# A minibinder against a Streptomyces pyridoxamine 5'-phosphate oxidase family protein

The starting design was a helical minibinder of 77 residues that lay against its target, a pyridoxamine 5'-phosphate oxidase family protein from Streptomyces, mainly through its third and fourth helices. All structures and outcomes here were computed, not measured, with each mutation judged by how a prediction model rated the interface.

Target sequence: MSRARVELRAATRAFLTSPHPAAFTTLRPDGTPHVTPVRFTFDAATGLVRVTTRAGARKARNVVAGGPAAPVALCQADGFRWVTLEGRAAVTDDPARLAEAIRRYSDRYGADPPAPPDLVVVEIAVDRVLSRDL

Starting binder sequence: MSMEEEIEKLVEKFKKLSKNKNPSEEEIDKVFDEVIEFKKKVGNAKVDNELYTKISYVLHKKPNERVDDRLDEVFPV

Predicted complex (target, then binder):
Amino acid sequence: MSRARVELRAATRAFLTSPHPAAFTTLRPDGTPHVTPVRFTFDAATGLVRVTTRAGARKARNVVAGGPAAPVALCQADGFRWVTLEGRAAVTDDPARLAEAIRRYSDRYGADPPAPPDLVVVEIAVDRVLSRDL
Amino acid sequence: MSMEEEIEKLVEKFKKLSKNKNPSEEEIDKVFDEVIEFKKKVGNAKVDNELYTKISYVLHKKPNERVDDRLDEVFPV
Repeated sequence: MSRARVELRAATRAFLTSPHPAAFTTLRPDGTPHVTPVRFTFDAATGLVRVTTRAGARKARNVVAGGPAAPVALCQADGFRWVTLEGRAAVTDDPARLAEAIRRYSDRYGADPPAPPDLVVVEIAVDRVLSRDL
Repeated sequence: MSMEEEIEKLVEKFKKLSKNKNPSEEEIDKVFDEVIEFKKKVGNAKVDNELYTKISYVLHKKPNERVDDRLDEVFPV
């Protein structure tokens, strides 16, 4: 079966290309939420969201602890306009996937992401979109 | 003293911290407080990438949850 892909309205896709940071929610091992702002990229062709971070960061550790498909959410808001992307996440340090995440980040934000020695990418397969009038 | 020399002094403090197998929360917080003071003095945007990268290099082989949490707090994405 082909990979499921969430269809996004044109206004939603346009909003997600803006440079606004998004609130990224992961679950700690005890089930409590951890929320921090992140930069991210969204690939409409695959439905994949990418967040670069350190392997030691709380968000990365939370995703690893949540297993191979850890539930996560990412909300980008600008005033009254907002989009929440819900999905399942995993962490990878695969060199080719890291290189792709770095390229996409640089294309969106005009500069490379910070490159700590334990750089990883959180890959989120989006399976639900919430928004209002986007 | 040049900005690079100040960065190197801060990095050396993290090297000393990393030699302690079980640093206290107070020891950890004091070193990060110095980073915060430095960033306020020189401007966060000018130093964040270099400091984050160098400090992460020193610390990544010695995991410590307090240190990792403070690193995330002091260097937002």

Helix 3 of the binder followed a proline-rich target loop, setting Tyr52, Ser56, Tyr57 and His60 along the stretch from Pro114 to Asp118. Helix 4 presented the acidic Glu65, Asp68, Asp69 and Asp72 to a basic patch formed by the target's Arg54, Arg58 and Arg61. The helices met at Arg54, which also received a hydrogen bond from the binder's Tyr52 and touched its Leu71.

Each mutant was built on the running best, initially this design, and compared with it.

## D69V

D69V was predicted to weaken binding. Asp69 on helix 4 had formed a salt bridge with the target's Arg58, and with valine the model could no longer place the binder reliably. Valine cannot pair with arginine and is a poor helix former, so either property may have contributed.

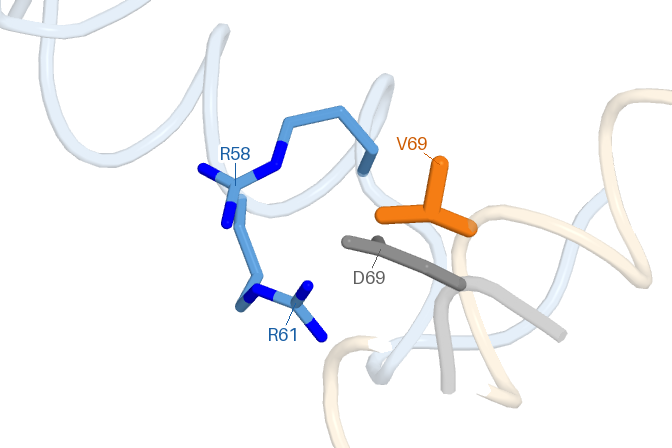
D69V beside the target's Arg58 and Arg61, with the old side chain gray, the new one orange and target residues blue. Throughout, dashed lines are the polar contacts of just the one model drawn; only those that persist from model to model count as bonds in the text.

## M3R, H60F and E65K

The mutant combining M3R, H60F and E65K scored below the starting design, and its pose was uncertain. Met3 had made no lasting contact, His60 had rested on the target's Pro117 and Asp118, and Glu65 had paired with its Arg58 and Arg61. Placing lysine before these arginines is the likeliest cause, although it was not tested alone.

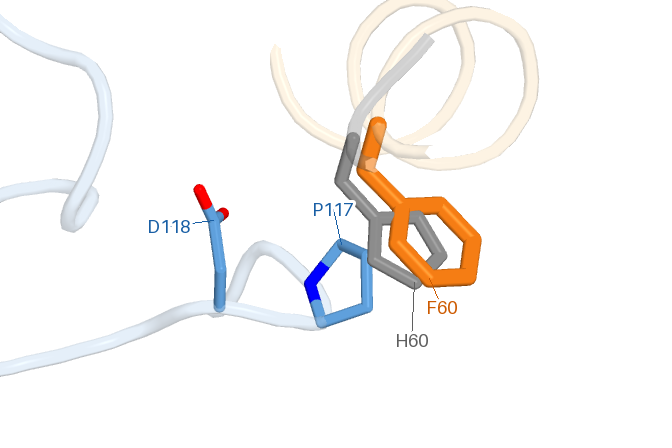
H60F with the target's Pro117 and Asp118.

## Y57R, D68E and L71P

Together, Y57R, D68E and L71P were predicted to weaken binding greatly. Tyr57 had covered the target's Pro117, Asp68 had bonded to Arg54 through both backbone and side chain, and Leu71 had leaned on the same arginine. No dependable pose remained. Proline may have disrupted helix 4, but the three effects cannot be separated.

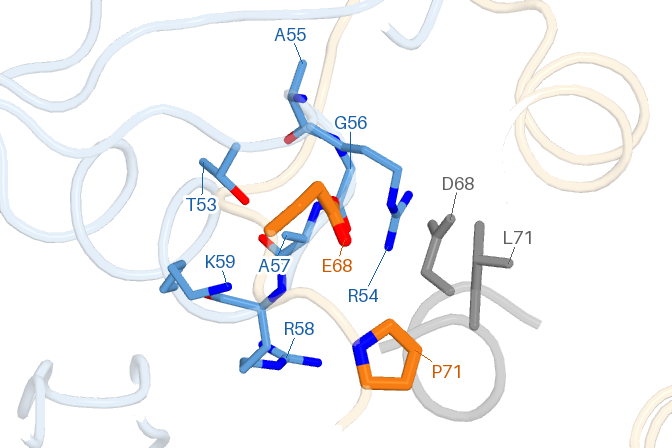
D68E and L71P, overlaid on the earlier pose, near the target's Thr53 to Lys59.

## S56M

S56M scored below the starting design. Serine on helix 3 had sat against the target's Pro116; methionine kept that contact and reached Arg54 as well. Meanwhile the binder's Tyr52 lost both its hydrogen bond and its packing with Arg54, suggesting that the longer side chain crowded out a more useful partner.

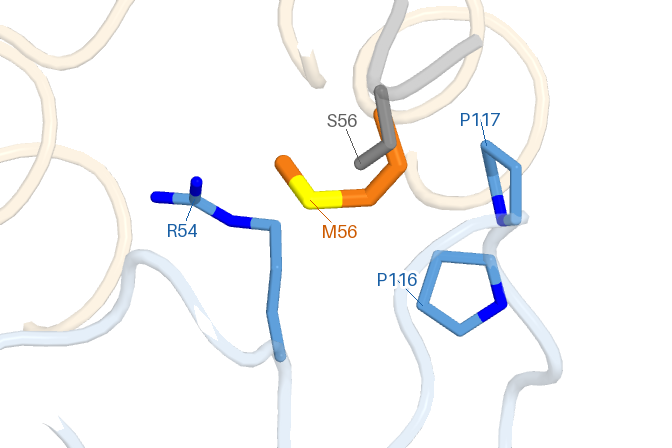
S56M among the target's Arg54, Pro116 and Pro117.

## D48E

A large gain in predicted binding followed D48E, which became the running best. Asp48 on helix 3 had no steady partner, and glutamate, one methylene longer, only grazed the target's Arg39.

The pose shifted, however. The neighboring Asn49 now hydrogen-bonded to the target's Tyr105 and the backbone of Asp112, and lay against Pro113. In exchange, the binder's Tyr52 left Pro116, His60 left Asp118, and Asp68 lost its backbone bond to Arg54. The gain probably owed more to this reseating than to the glutamate's own contact.

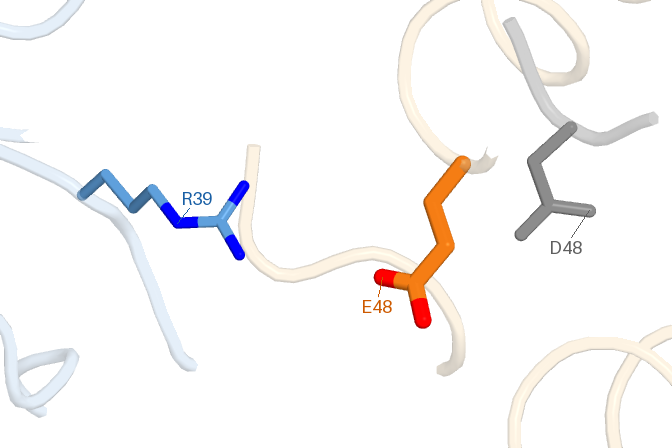
D48E next to the target's Arg39.

## A45P

A45P left predicted binding essentially unchanged and was not kept. Proline, like alanine, just brushed the target's Arg39 and Ala111, while the binder's Pro76 lost contact with the target's Pro21. Position 45 lies at the start of helix 3, where proline is usually easiest to accommodate.

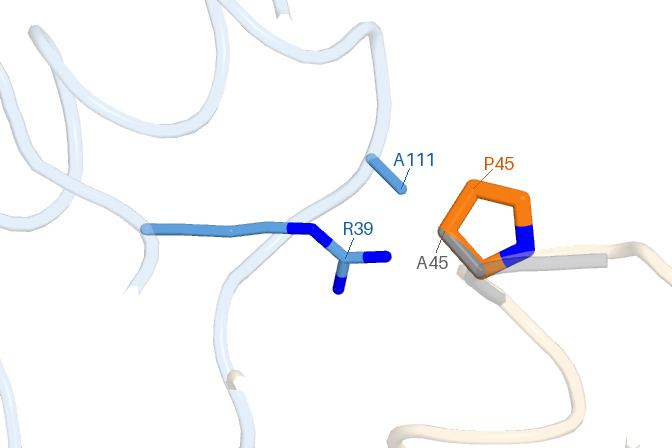
A45P near the target's Arg39 and Ala111.

## E73Q

E73Q scored above the running best and replaced it. Glu73 on helix 4 had lightly touched the target's Thr36; glutamine skimmed both Thr36 and Pro37, and the binder's Asp69 gained a hydrogen bond to His34. A neutral amide may suit this uncharged piece of strand better than a carboxylate, though such faint contacts leave the explanation tentative.

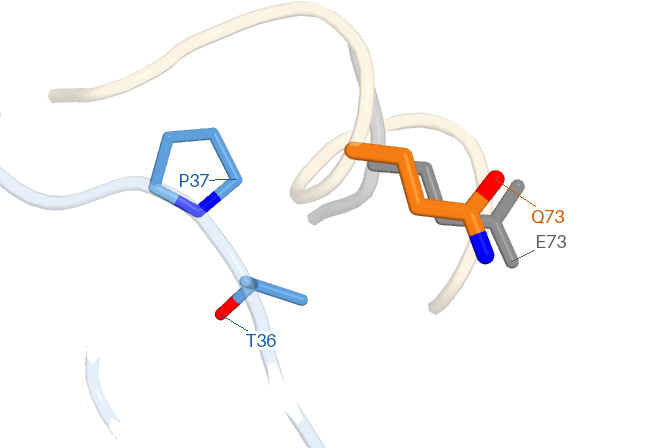
E73Q alongside the target's Thr36 and Pro37.

## A45M, H60N and E65Q

With A45M, H60N and E65Q, the mutant scored level with the running best and was set aside. Methionine made fuller contact than alanine, reaching the target's Arg39 and Tyr109. Asn60 stayed on Pro117, and Gln65 replaced the salt bridges to Arg58 and Arg61 with hydrogen bonds. Elsewhere, the binder's Asn49 slipped off Pro113 and Asp69 released His34. Gains and losses may have cancelled, but a neutral polar residue at 65 was tolerable in this combination.

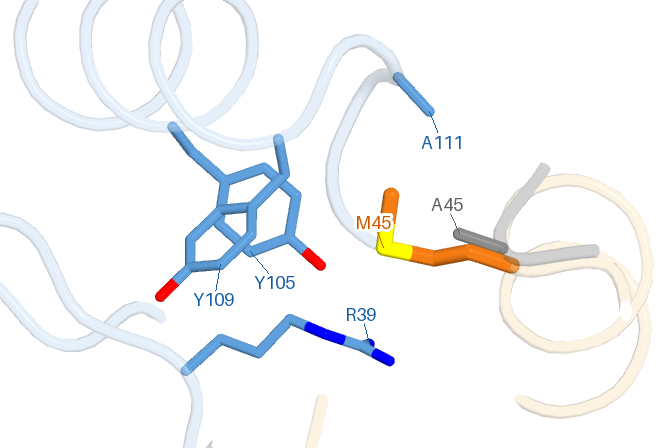
A45M with the target's Arg39, Tyr105, Tyr109 and Ala111.

## H60Y

H60Y made no appreciable difference to predicted binding and was not adopted. Histidine had rested on the target's Pro117, and the larger ring extended to Asp118 as well. Extra coverage at this end of the loop apparently added little.

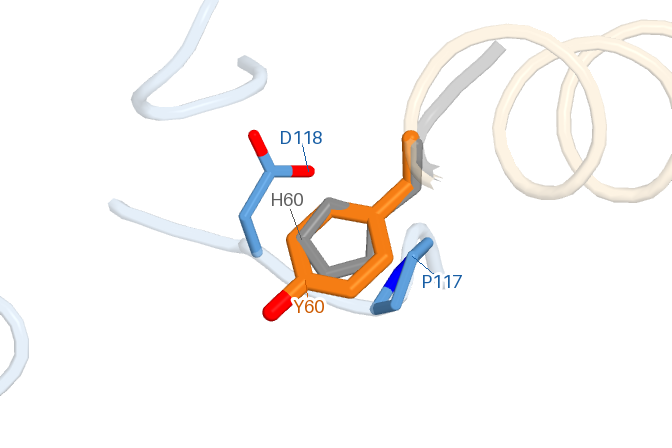
H60Y against the target's Pro117 and Asp118.

## P23V

P23V scored far below the running best. Neither residue at this binder loop position had steady contact with the target, yet the pose moved. The binder's Asp69 gained salt bridges to Arg58 and Arg61, and Asp72 bonded to the Arg58 backbone, while Asn49 lost its hold on Tyr105, Asp112 and Pro113. Proline may have helped shape the binder, but the contacts do not show how its effect reached the interface.

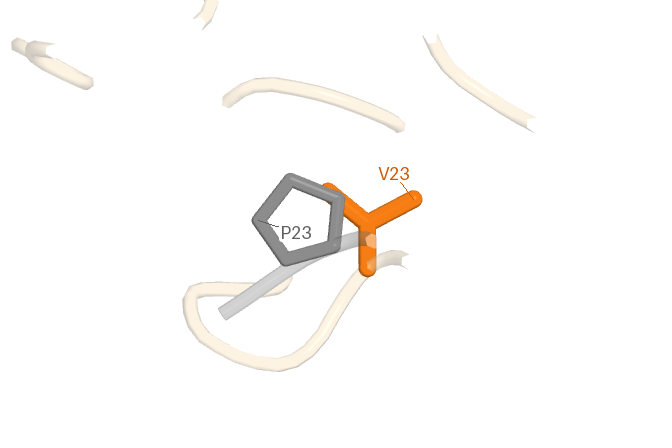
P23V, with the old binder overlaid on the new pose and no target residue near enough to draw.

## L71V

The model predicted much weaker binding for L71V. Leucine on helix 4 by now made only glancing contact with the target's Arg54, as did valine. The binder's Glu65 settled against Arg61 and Asp69 paired with Arg58 and Arg61, but Asn49 again lost Tyr105, Asp112 and Pro113. Leucine may therefore matter chiefly for the shape or seating of helix 4, and additional salt bridges did not compensate.

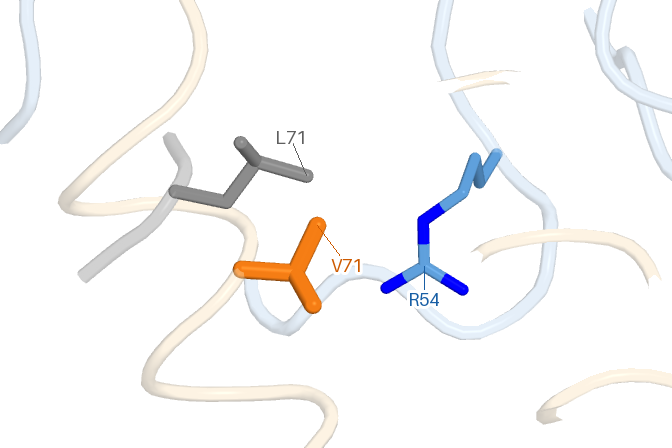
L71V near the target's Arg54.

## N44Y, E48D and H60F

Combining N44Y, E48D and H60F was predicted to weaken binding. Loop position 44 stayed clear of the target, Asp48 gave up the light touch on Arg39, and Phe60 added Asp118 to its Pro117 contact. The binder's Asn49 lost Tyr105 and Pro113, and its Thr53 lost a hydrogen bond to the Ala115 backbone. The result fits a reversal of the earlier benefit of D48E, without isolating it.

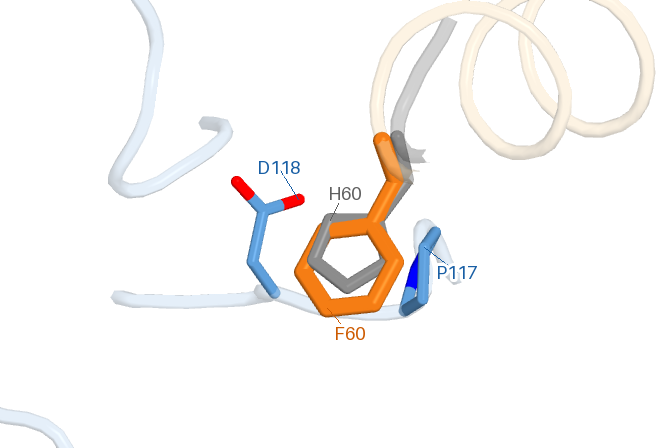
H60F beside the target's Pro117 and Asp118.

## K39L, K61E and D68S

The mutant carrying K39L, K61E and D68S scored above the running best, and all three mutations were carried forward. Binder positions 39, on helix 2, and 61, on helix 3, had no steady target contact before or after. At 68, serine exchanged the salt bridge with the target's Arg54 for a hydrogen bond and restored the backbone bond to it.

The smaller side chain may have allowed a closer fit. Removing two lysines could also have helped near a basic surface, so no single mutation can take the credit.

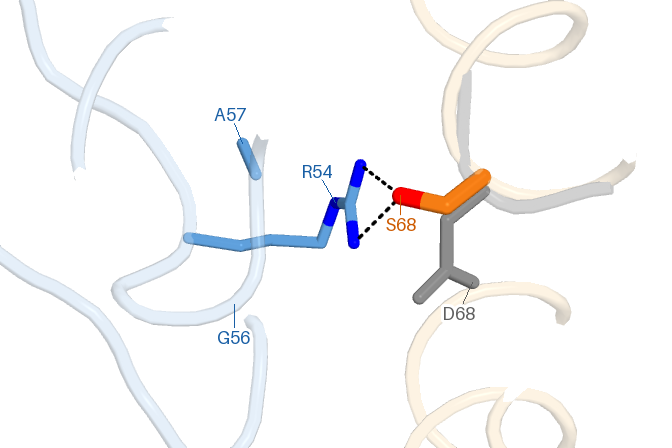
D68S with the target's Arg54, Gly56 and Ala57.

## D72K

Predicted binding weakened sharply with D72K. Asp72 on helix 4 had formed salt bridges with the target's Arg54 and Lys59, whereas lysine brought a positive charge up against Arg54. The binder's Tyr52 also lost its packing there, and Glu65 lost Arg58 and Arg61. Repulsion plausibly unsettled the whole basic patch.

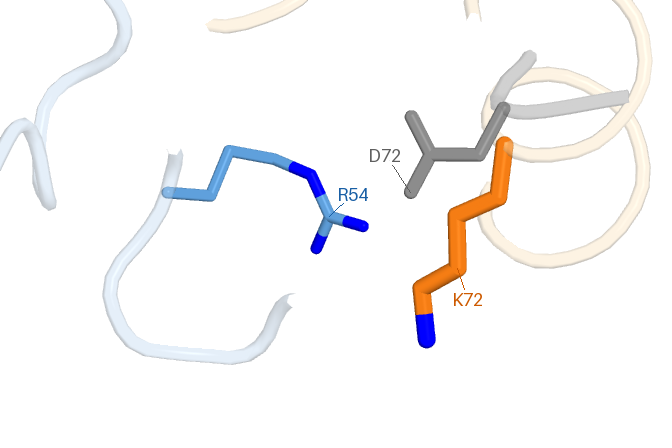
D72K near the target's Arg54, with the old binder overlaid on the new pose.

## N49L

N49L fell far below the running best in score. Asn49 on helix 3 had hydrogen-bonded to the target's Arg39, Tyr105 and Asp112 backbone while lying against Pro113 and Pro114. Leucine, similar in size but lacking the amide, retained only Pro114.

The pose shifted, costing the binder's Glu48 the salt bridge it had by then formed with Arg39 and separating Thr53 from Ala115. New contacts from the binder's Glu65, Ser68 and Asp69 did not offset this, which supports a role for the amide in anchoring helix 3.

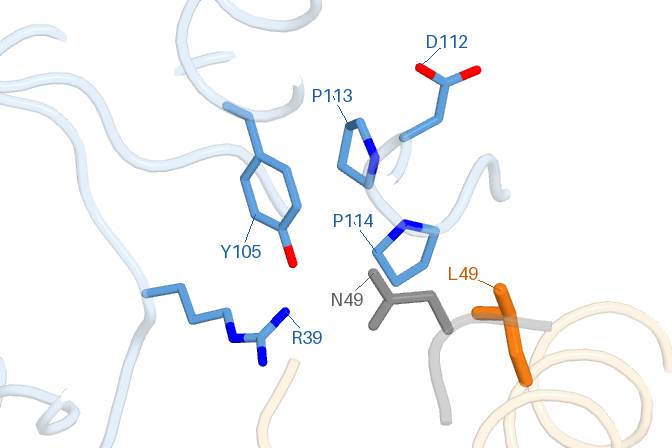
N49L among the target's Arg39, Tyr105, Asp112, Pro113 and Pro114.

## L71E

L71E was predicted to weaken binding severely. Leucine had scarcely met the target's Arg54, and although glutamate might have paired with that arginine, the model found no convincing placement. Alongside L71V, this suggests a structural need for leucine's size and hydrophobicity.

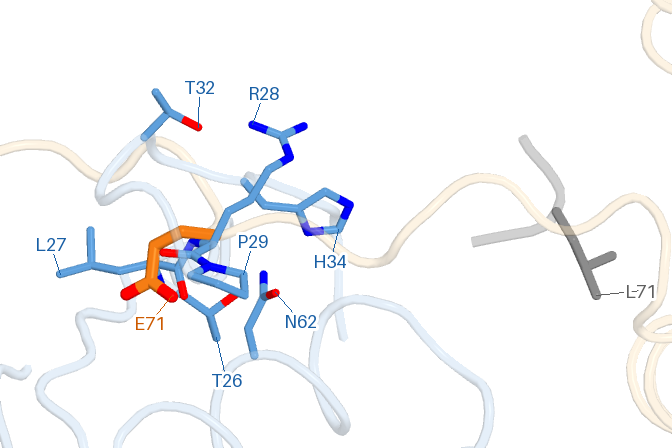
L71E, overlaid on the earlier pose, near the target's Thr26 to Pro29, Thr32, His34 and Asn62.

## N22D

N22D scored about the same as the running best and was not retained. Neither residue engaged the target from this binder loop. Unlike the replacement of neighboring Pro23, this swap preserved side-chain shape, which may explain the tolerance.

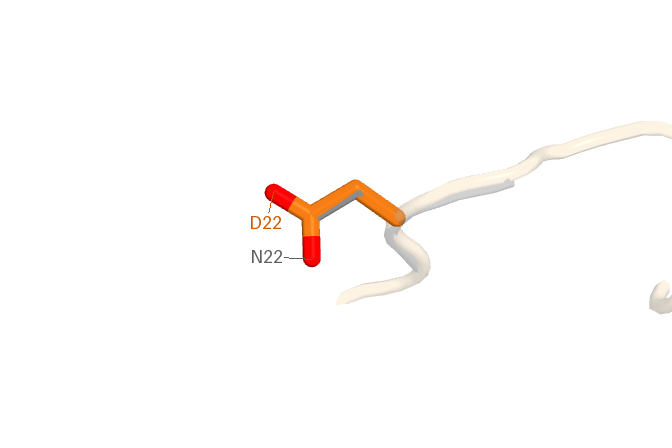
N22D, with no target residue close enough to be shown.

## A45L

Predicted binding held steady with A45L, so alanine stayed. Leucine turned light contacts into packing against the target's Arg39, Tyr109 and Ala111, and the backbone of the binder's Pro76 gained a bond to Arg39. However, Glu48 and Asn49 both lost their bonds to that arginine, so the bulk seems to have traded one set of interactions for another.

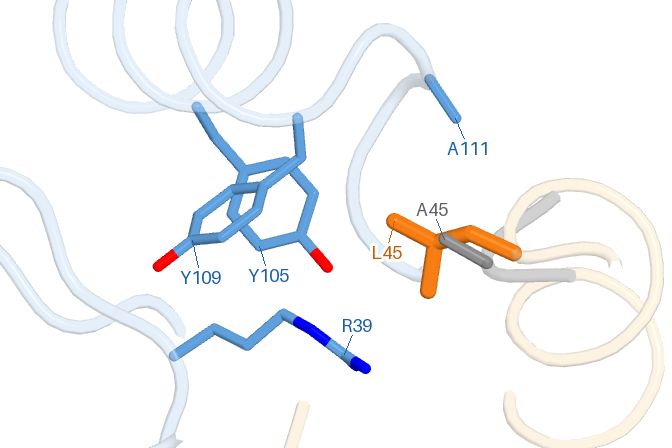
A45L against the target's Arg39, Tyr105, Tyr109 and Ala111.

## L59E

L59E scored on a par with the running best and was not taken up. Leucine on helix 3 had only brushed the target's Arg54; glutamate formed a salt bridge with it, and the binder's His60 reached Asp118. Arg54 already had several polar partners, perhaps leaving little to gain from another.

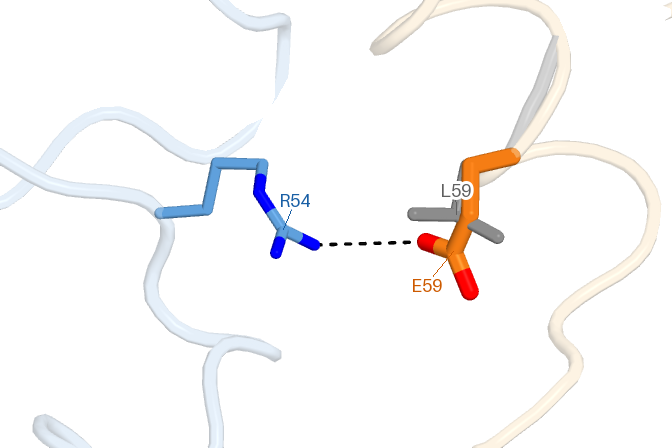
L59E next to the target's Arg54.

## The final design

The best design overall carried K39L, D48E, K61E, D68S and E73Q. It scored far above the start, and its interface was predicted with confidence.

Final binder sequence: MSMEEEIEKLVEKFKKLSKNKNPSEEEIDKVFDEVIEFLKKVGNAKVENELYTKISYVLHEKPNERVSDRLDQVFPV

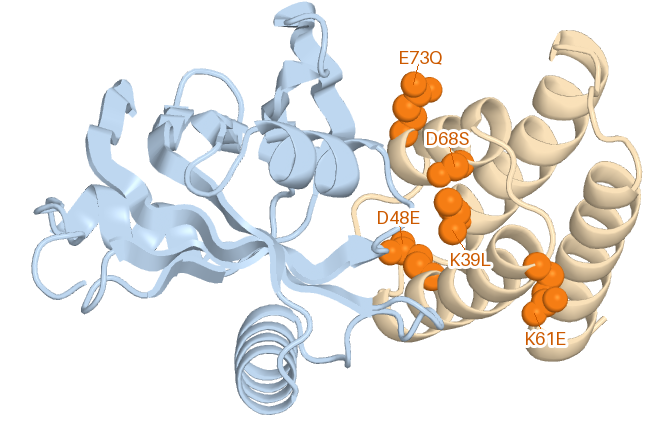
The final complex, with the target pale blue, the binder pale orange and side chains that differ from the start as orange spheres.

## What the predictions favor

Along the target's proline-rich loop, the predictions favor an anchored helix 3. Binder position 49 called for asparagine's amide, bonding to the target's Arg39, Tyr105 and Asp112 backbone, with glutamate preferred to aspartate at 48. Thr53 bonded to the loop's backbone, Tyr52 linked its Pro114 with Arg54, and Tyr57 covered Pro117. Small serine suited 56 better than methionine, while extra bulk at 45 or 60 brought no gain.

At the basic patch, the predictions favor aspartate at binder positions 69 and 72, glutamate or possibly glutamine at 65, and a polar residue such as serine at 68. Neutral glutamine was preferred at 73. The binder's tail completed the interface, with Pro76 against the target's Pro21 and Pro37, and Val77 bonded backbone to backbone with Arg39.

The changes to avoid are positive charge facing the target's arginines, hydrophobic replacements at 49 or 69, and loss of the binder's Pro23 or Leu71, which mattered despite little or no direct contact. Additional salt bridges did not rescue any mutant in which Asn49 had lost its hold.